Side chains at the interface of a minibinder and a MerR family regulator

The target is a MerR family transcriptional regulator from Bacillaceae, possibly one domain of it: MYRIGELAKLANVSKRTIDYYTQIGLLHAEKTSQSNYRLYSEQALADIHFIEECKVFNMSLQDIKERMELKKSKTNEEDKLIKQAEILATHMKQLEHEIKELKPIFDKMNGEKQELIASRISPQSMALMQSLMVLLH

The starting design is a 74-residue minibinder: QKKLLKKLKEIVAKQQREEKEYEEFMKRQEENPDEALSDEEIDKVRKKYYSNFYNILLKIIRLMRKLVESLIKQ

The predicted pose of the binder on its target:
Amino acid sequence: MYRIGELAKLANVSKRTIDYYTQIGLLHAEKTSQSNYRLYSEQALADIHFIEECKVFNMSLQDIKERMELKKSKTNEEDKLIKQAEILATHMKQLEHEIKELKPIFDKMNGEKQELIASRISPQSMALMQSLMVLLH
Amino acid sequence: QKKLLKKLKEIVAKQQREEKEYEEFMKRQEENPDEALSDEEIDKVRKKYYSNFYNILLKIIRLMRKLVESLIKQ
Repeated sequence: MYRIGELAKLANVSKRTIDYYTQIGLLHAEKTSQSNYRLYSEQALADIHFIEECKVFNMSLQDIKERMELKKSKTNEEDKLIKQAEILATHMKQLEHEIKELKPIFDKMNGEKQELIASRISPQSMALMQSLMVLLH
Repeated sequence: QKKLLKKLKEIVAKQQREEKEYEEFMKRQEENPDEALSDEEIDKVRKKYYSNFYNILLKIIRLMRKLVESLIKQ
């Protein structure tokens, strides 16, 4: 069990961020004593890490909430996979759009700048593809 | 679905081979300065490789999206 300050330190986020996530329903405090502090479980730490990863992919808070509900749901494994696949497809549409919009700018760069940009994109693209291959196996 | 996955694997394998060939080409330029192409010619090769890389990346992402969408439609 963690107090909000301990959780913020462990998760490397501000107390304000934890308050916000709790207020909008993404996190749950496990217990309140008769004192004024909230307690968070190890699950809250894992949930914060998940939320922060989803934000890297520009997911809306509604999409993040739906995916978290899938992880905690007692639904069968097939339903969880389908819903996770829907979220993944949405992320891939957004990624495709962003990459397509950058192409005219990319094509105007010299080869050294193109190499620099490709070196930053390629590992992330490979990780995505590897994750997809494992998921679709 | 199986056809999309096969096509995706083939495109990725082709890109991996092209990347290896490009890296070997660039290594030869560094190791053999007396026979090396000019900086201008090397930049032309680099631009051609990365233009093709970018197009393949878009195709890979599109195929991955289509594969995921085909699973949802079941």

The site is mostly helical, with nonpolar target residues such as Met92, Ile99, Phe106 and Met129 alongside charged ones such as Glu96, Lys103 and Glu115. The binder lays its second helix along this surface, and its first helix adds a smaller patch. Each outcome below reflects how a structure prediction model sees the interface, so structures and outcomes alike are computed, not measured. Every variant is built on the running best, and its swaps are kept only if it comes out ahead.

1. What does L71M do near the end of the second helix? Prediction: The swap is neutral. Binder Leu71 rests on target Leu136, and the longer methionine reaches Leu135 as well, but the extra reach earns nothing.

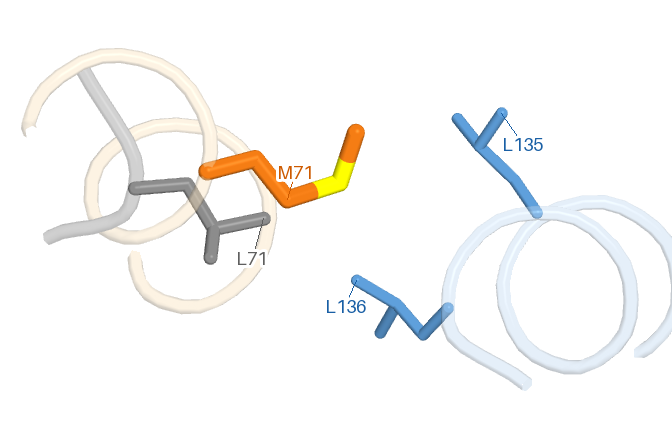
L71M is shown beside target Leu135 and Leu136, with the old side chain gray, the new one orange and the target's residues blue. Here and below, any dashes link polar atoms that lie close in one sampled model; a bond that most other predictions lack is treated as absent in the text.

2. How does I60F, an aromatic swap in the second helix, fare? Prediction: Computed binding is unchanged. Binder Ile60 only grazes target Met129, whereas phenylalanine lies against Met129, Leu132 and Met133. Contacts elsewhere come and go, with binder Met64 leaving target Leu128, so gains and losses may cancel.

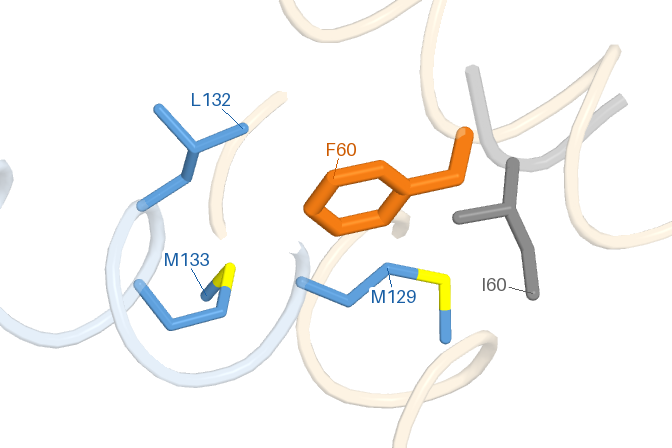
I60F is shown with target Met129, Leu132 and Met133.

3. What happens when neighbors on the second helix change together, as in F53Y/Y54I? Prediction: Computed binding goes up, and both swaps enter the running best. Binder residue 53 sits on target Ala118 with either ring. Isoleucine at 54 still meets target Lys103 and Phe106, but gives up tyrosine's packing against Ile99 and Leu102 and its hydrogen bonds to the target backbone. Binder Ser51 gains hydrogen bonds to target Lys103 and Asp107. A smaller residue may let the helix settle differently, though this variant cannot divide the credit between the swaps.

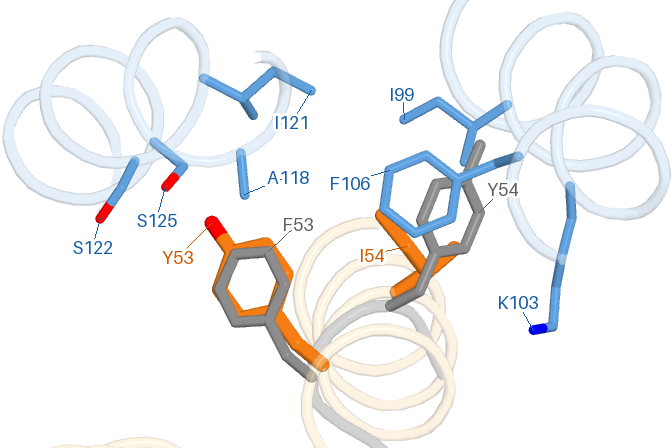
F53Y/Y54I is shown with target residues including Ile99, Lys103, Phe106, Ala118 and Ser122.

4. What about Q1Y, in the loop at the binder's amino terminus? Prediction: The variant comes out behind. Binder Gln1 has no stable partner on the target, while tyrosine hydrogen bonds to the backbone of target Leu136. That added contact does not explain the decline.

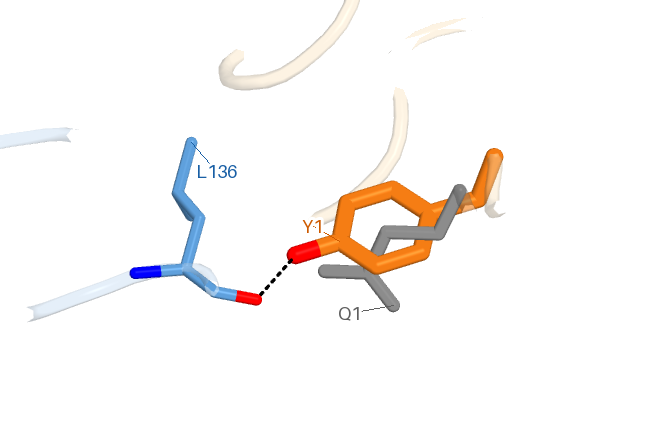
Q1Y is shown with target Leu136.

5. Does V68L, late in the second helix, make a difference? Prediction: Computed binding holds level. Both side chains touch target Ala85 and Ala89, and leucine exchanges valine's contact with target Leu132 for one with Leu88. This looks like an even trade of nonpolar surface.

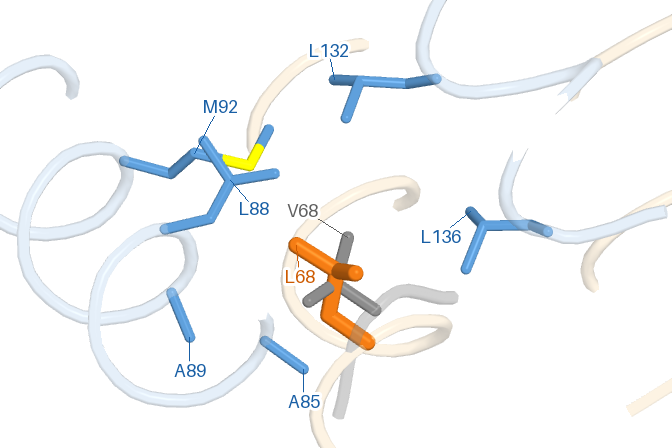
V68L is shown with target Ala85, Leu88, Ala89, Met92, Leu132 and Leu136.

6. What follows from K47Q, which removes a charge early in the second helix? Prediction: Computed binding rises sharply, and the swap joins the running best. Like lysine, binder Gln47 lies against target Asn110 and Gln114, but it also hydrogen bonds to the backbone of Met109. A neutral amide plausibly suits the exposed backbone of this target loop. Other shifts may contribute: binder Leu5, Leu8 and Ile54 pick up target Leu136, Phe57 and Ile99, respectively.

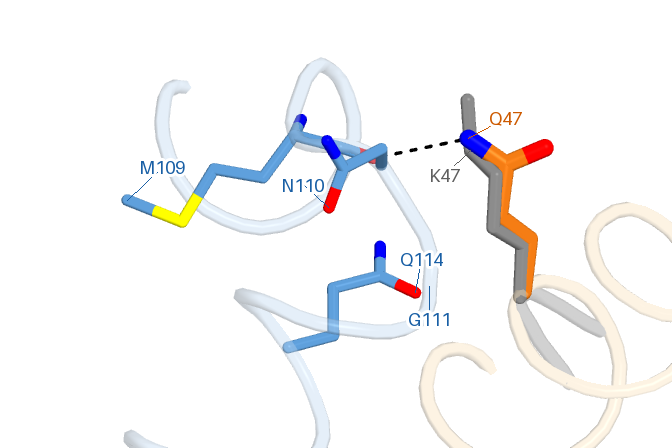
K47Q is shown with target Met109, Asn110, Gly111 and Gln114, with the old binder laid onto the new pose.

7. How does the first helix respond to L8P? Prediction: The swap is strongly deleterious. Binder Leu8 leans on target Phe57, whereas proline merely brushes Met133. Binder Val12 also loses target Phe57, and binder Gln16 loses its hydrogen bond to the backbone of target Val56. Proline lacks the backbone NH that a helix relies on, so it probably disturbs this whole stretch.

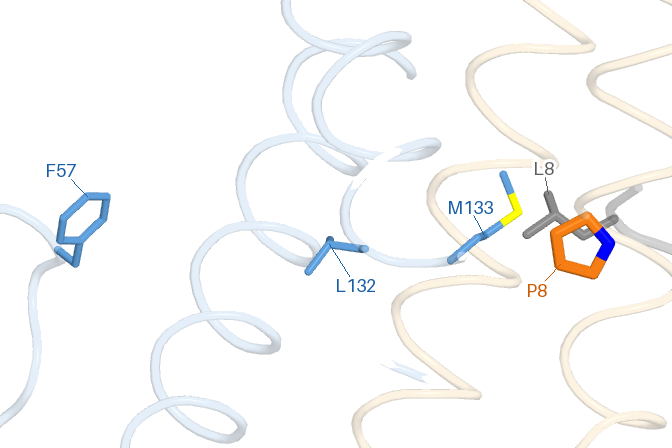
L8P is shown with target Phe57, Leu132 and Met133.

8. What does V68L do now that the binder carries Gln47? Prediction: It comes out far behind. Leucine keeps target Ala85, Leu88 and Ala89 but trades Met92 for Leu136, while binder Ile54 and Leu57 both lose target Ile99. Valine already reaches target Leu88 in this design, so extra bulk may only displace the helix. A swap that is neutral in one background can be costly in another.

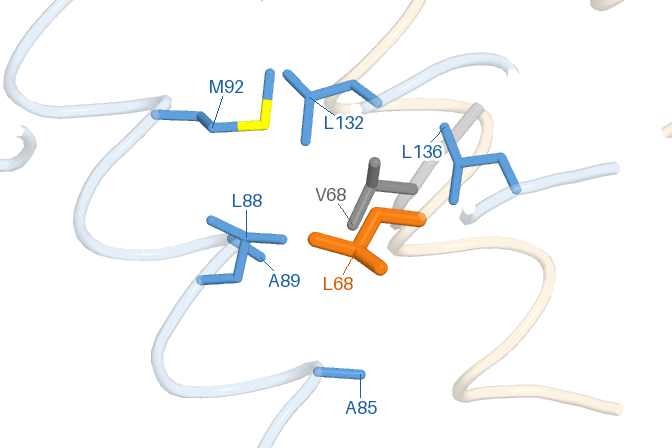
V68L is shown among target Ala85, Leu88, Ala89, Met92, Leu132 and Leu136.

9. Where does D43H/Y50V, early in the second helix, leave the design? Prediction: Computed binding falls steeply. Beforehand, binder Asp43 hydrogen bonds to the backbone of target Gly111, and binder Tyr50 spans target Phe106, Gln114, Glu115 and Ala118. The variant cannot be placed reliably on the target, so its contacts are unknown. Valine seems too small to replace the ring, but either swap could be responsible.

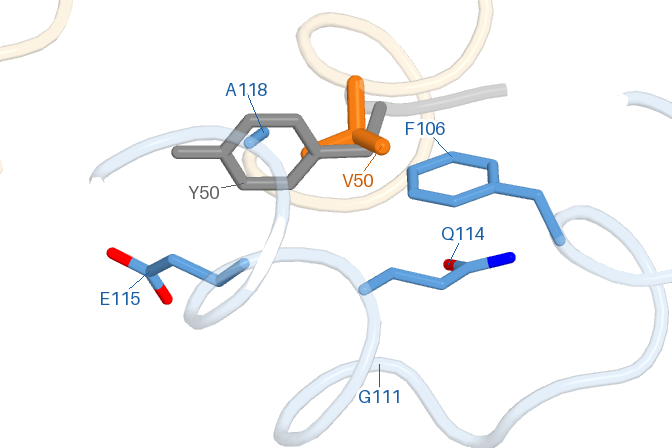
Y50V is shown with target Phe106, Gly111, Gln114, Glu115 and Ala118.

10. And S51N/I61A, farther along the same helix? Prediction: The pair is strongly deleterious. Binder Ser51 only skims target Phe106 and Asp107, and asparagine finds a hydrogen bond to Gln114. Alanine at 61 keeps target Leu95 and Glu96 but loses Met92, as does binder Arg65. Thinner packing over target Met92 is a plausible cause, although neither swap is tested alone.

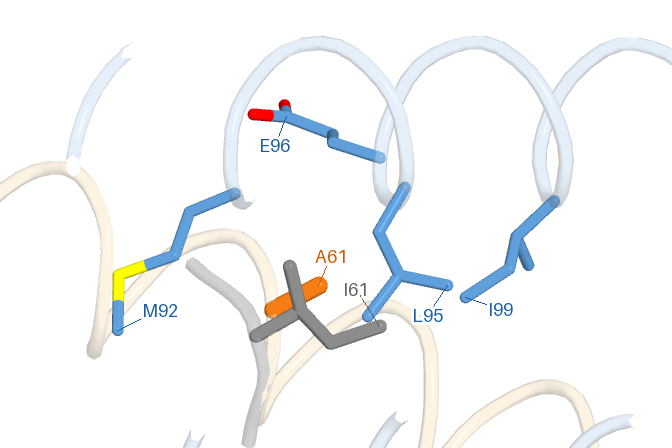
I61A is shown with target Met92, Leu95, Glu96 and Ile99.

11. What if Y53F restores the binder's original ring? Prediction: Computed binding is greatly reduced. Either ring rests on target Ala118, so the local contacts offer no explanation; elsewhere, binder Ile54 loses target Ile99 and binder Leu67 loses target Leu132. Since only a hydroxyl is removed, the comparison does show that tyrosine is favored in this background.

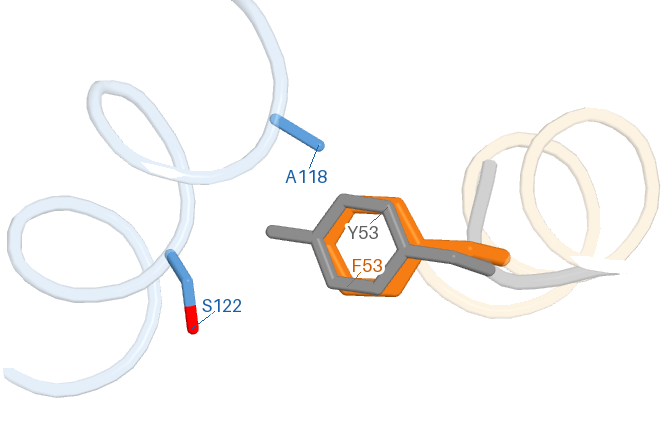
Y53F is shown with target Ala118 and Ser122.

12. What is the effect of L5A in the first helix? Prediction: The variant ends up far behind. Binder Leu5 touches target Leu136, while alanine makes no lasting contact, and binder Leu8 comes off target Phe57 too. The leucine may help seat the first helix against the target.

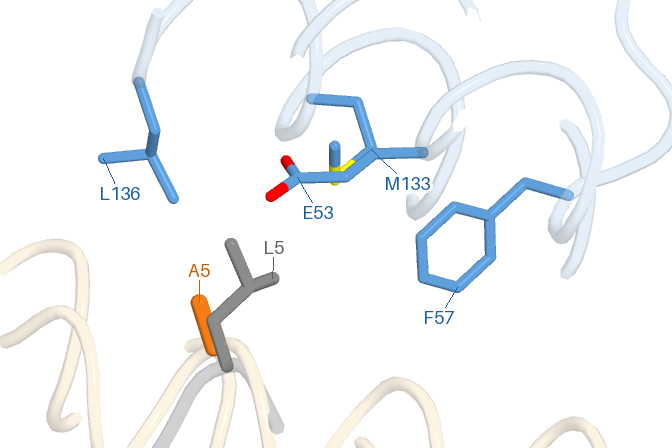
L5A is shown with target Glu53, Phe57, Met133 and Leu136.

13. How does L58A fare in the middle of the second helix? Prediction: Computed binding goes down sharply. Binder Leu58 fits against target Glu96, Ile99 and Lys100, whereas alanine scarcely reaches Ile99. Even charged residues offer nonpolar stems to pack against, and a methyl group is probably too short to use them.

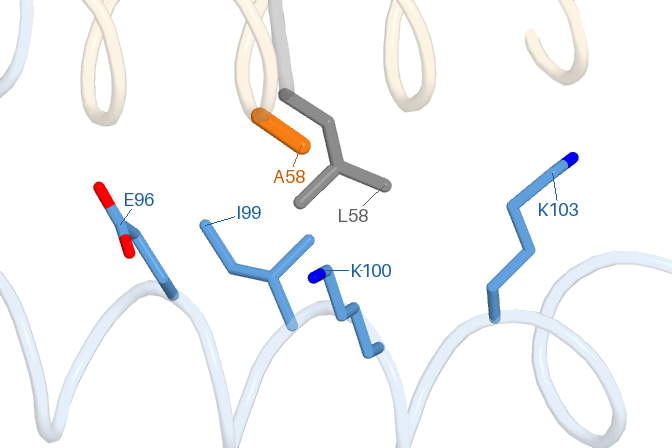
L58A is shown with target Glu96, Ile99, Lys100 and Lys103.

14. What comes of placing a ring in the second helix with M64F? Prediction: The swap is deleterious by a wide margin. Binder Met64 nestles among target Met92, Leu128, Met129 and Leu132, and phenylalanine retains only Met92 and Leu132. Both are nonpolar, which suggests that a flexible chain fits this cluster better than a rigid ring.

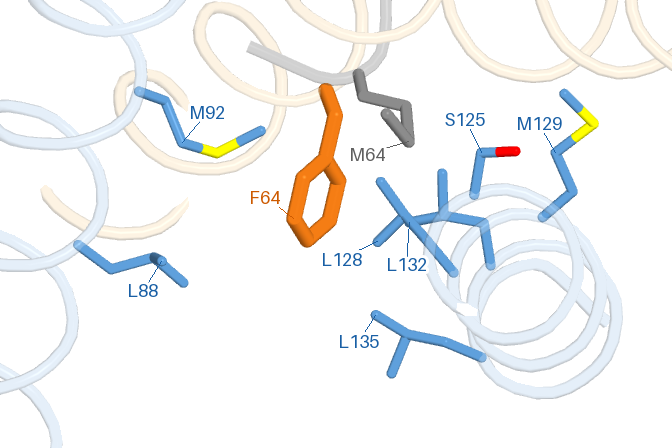
M64F is shown with target residues including Met92, Leu128, Met129 and Leu132.

15. What happens when L57Q makes a mid-helix position polar? Prediction: Computed binding is improved, and this variant becomes the running best. Binder Leu57 touches target Ile99, whereas glutamine hydrogen bonds to target Ser125. Binder Tyr53 also gains hydrogen bonds to target Ser122 and the backbone of Ala118. This serine-bearing side of the site appears to suit polar partners.

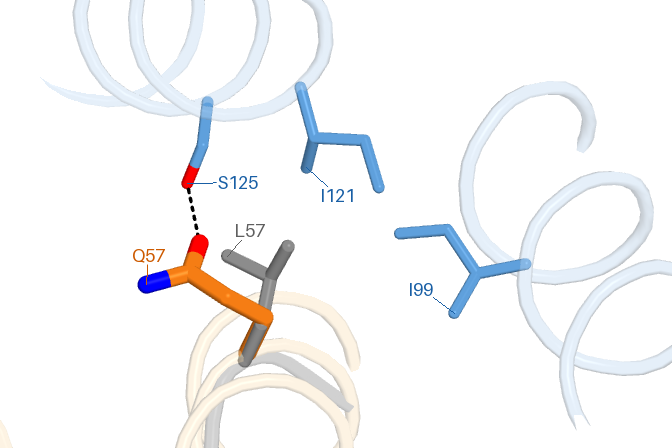
L57Q is shown with target Ile99, Ile121 and Ser125.

16. How does L8F/V68T, with a swap in each helix, compare? Prediction: The pair is neutral. Phenylalanine at binder position 8 keeps target Phe57 and adds Met129. Threonine at 68 keeps target Ala85, Ala89 and Met92 but drops Leu88. Its resemblance to valine in shape may make it tolerable, though the two swaps could also offset each other.

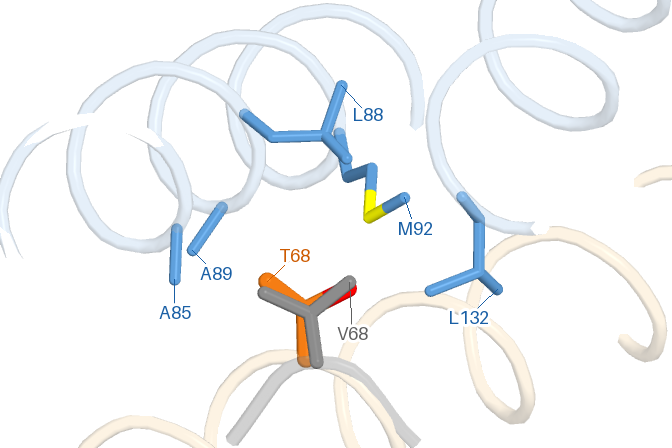
V68T is shown with target Ala85, Leu88, Ala89, Met92 and Leu132.

17. What does M64Q do, with an amide of about methionine's length? Prediction: Computed binding goes down. Glutamine still meets target Met92, Met129 and Leu132 but loses Leu128. It gains no hydrogen bond to the target, so burying its polar end in this oily cluster probably carries a cost.

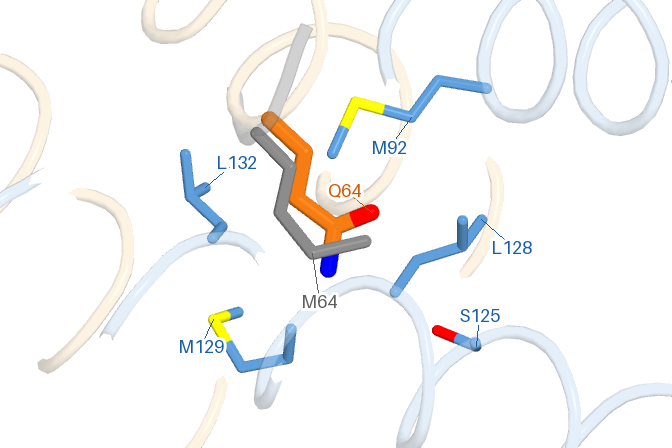
M64Q is shown with target Met92, Ser125, Leu128, Met129 and Leu132.

18. Does adding a negative charge to the second helix with N55D matter? Prediction: Computed binding stays about the same. Binder Asn55 hardly meets target Lys103, while aspartate forms a salt bridge with it. However, binder Tyr53 loses its hydrogen bonds to target Ala118 and Ser122, which may cancel any benefit.

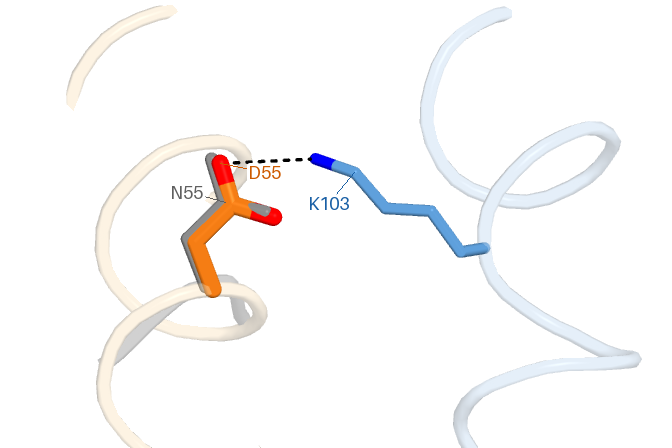
N55D is shown with target Lys103.

19. What about Q47P, early in the second helix? Prediction: The variant comes out behind. Proline rests on target Gly111, giving up glutamine's contact with Asn110 and its hydrogen bond to the Met109 backbone. Binder Asp43 also loses its bond to the backbone of target Gly111. This supports the inference that hydrogen bonding to the loop matters, though proline may also strain the helix.

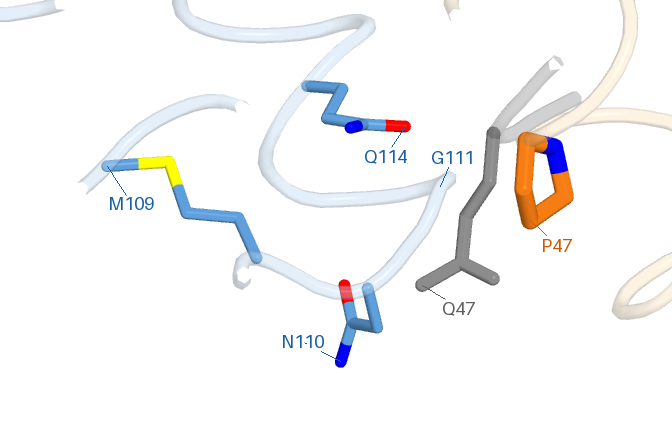
Q47P is shown with target Met109, Asn110, Gly111 and Gln114.

The overall best carries K47Q/F53Y/Y54I/L57Q, has a confidently modelled interface and comes out far ahead of the start in the prediction: QKKLLKKLKEIVAKQQREEKEYEEFMKRQEENPDEALSDEEIDKVRQKYYSNYINIQLKIIRLMRKLVESLIKQ

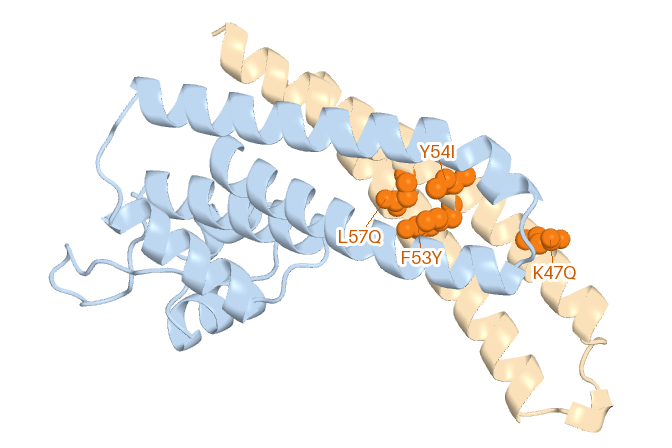
The whole final complex is shown with the target pale blue, the binder pale orange and the side chains that differ from the start as orange spheres.

What, then, does this target want from a binder? The predictions favor a long helix with well-fitted nonpolar side chains: binder Leu58 against target Ile99, flexible Met64 in the cluster around target Met92 and Leu128, and a compact residue such as valine at 68. Binder Tyr50, Ile54 and Ile61 extend this face, although none is tested alone. On the first helix, leucines at 5 and 8 cover target Phe57.

Where the target offers backbone or serines, the predictions favor neutral hydrogen-bonding groups: binder Gln47 at target Met109, binder Tyr53 at target Ser122 and binder Gln57 at target Ser125. They disfavor proline at helical positions 8 and 47, trimming Leu5 or Leu58 to alanine, a ring or an amide at 64, and leucine at 68 once Gln47 is present. Added contacts at binder positions 1, 55, 60 and 71 bring no predicted gain, so each new contact is best weighed against what changes across the rest of the interface.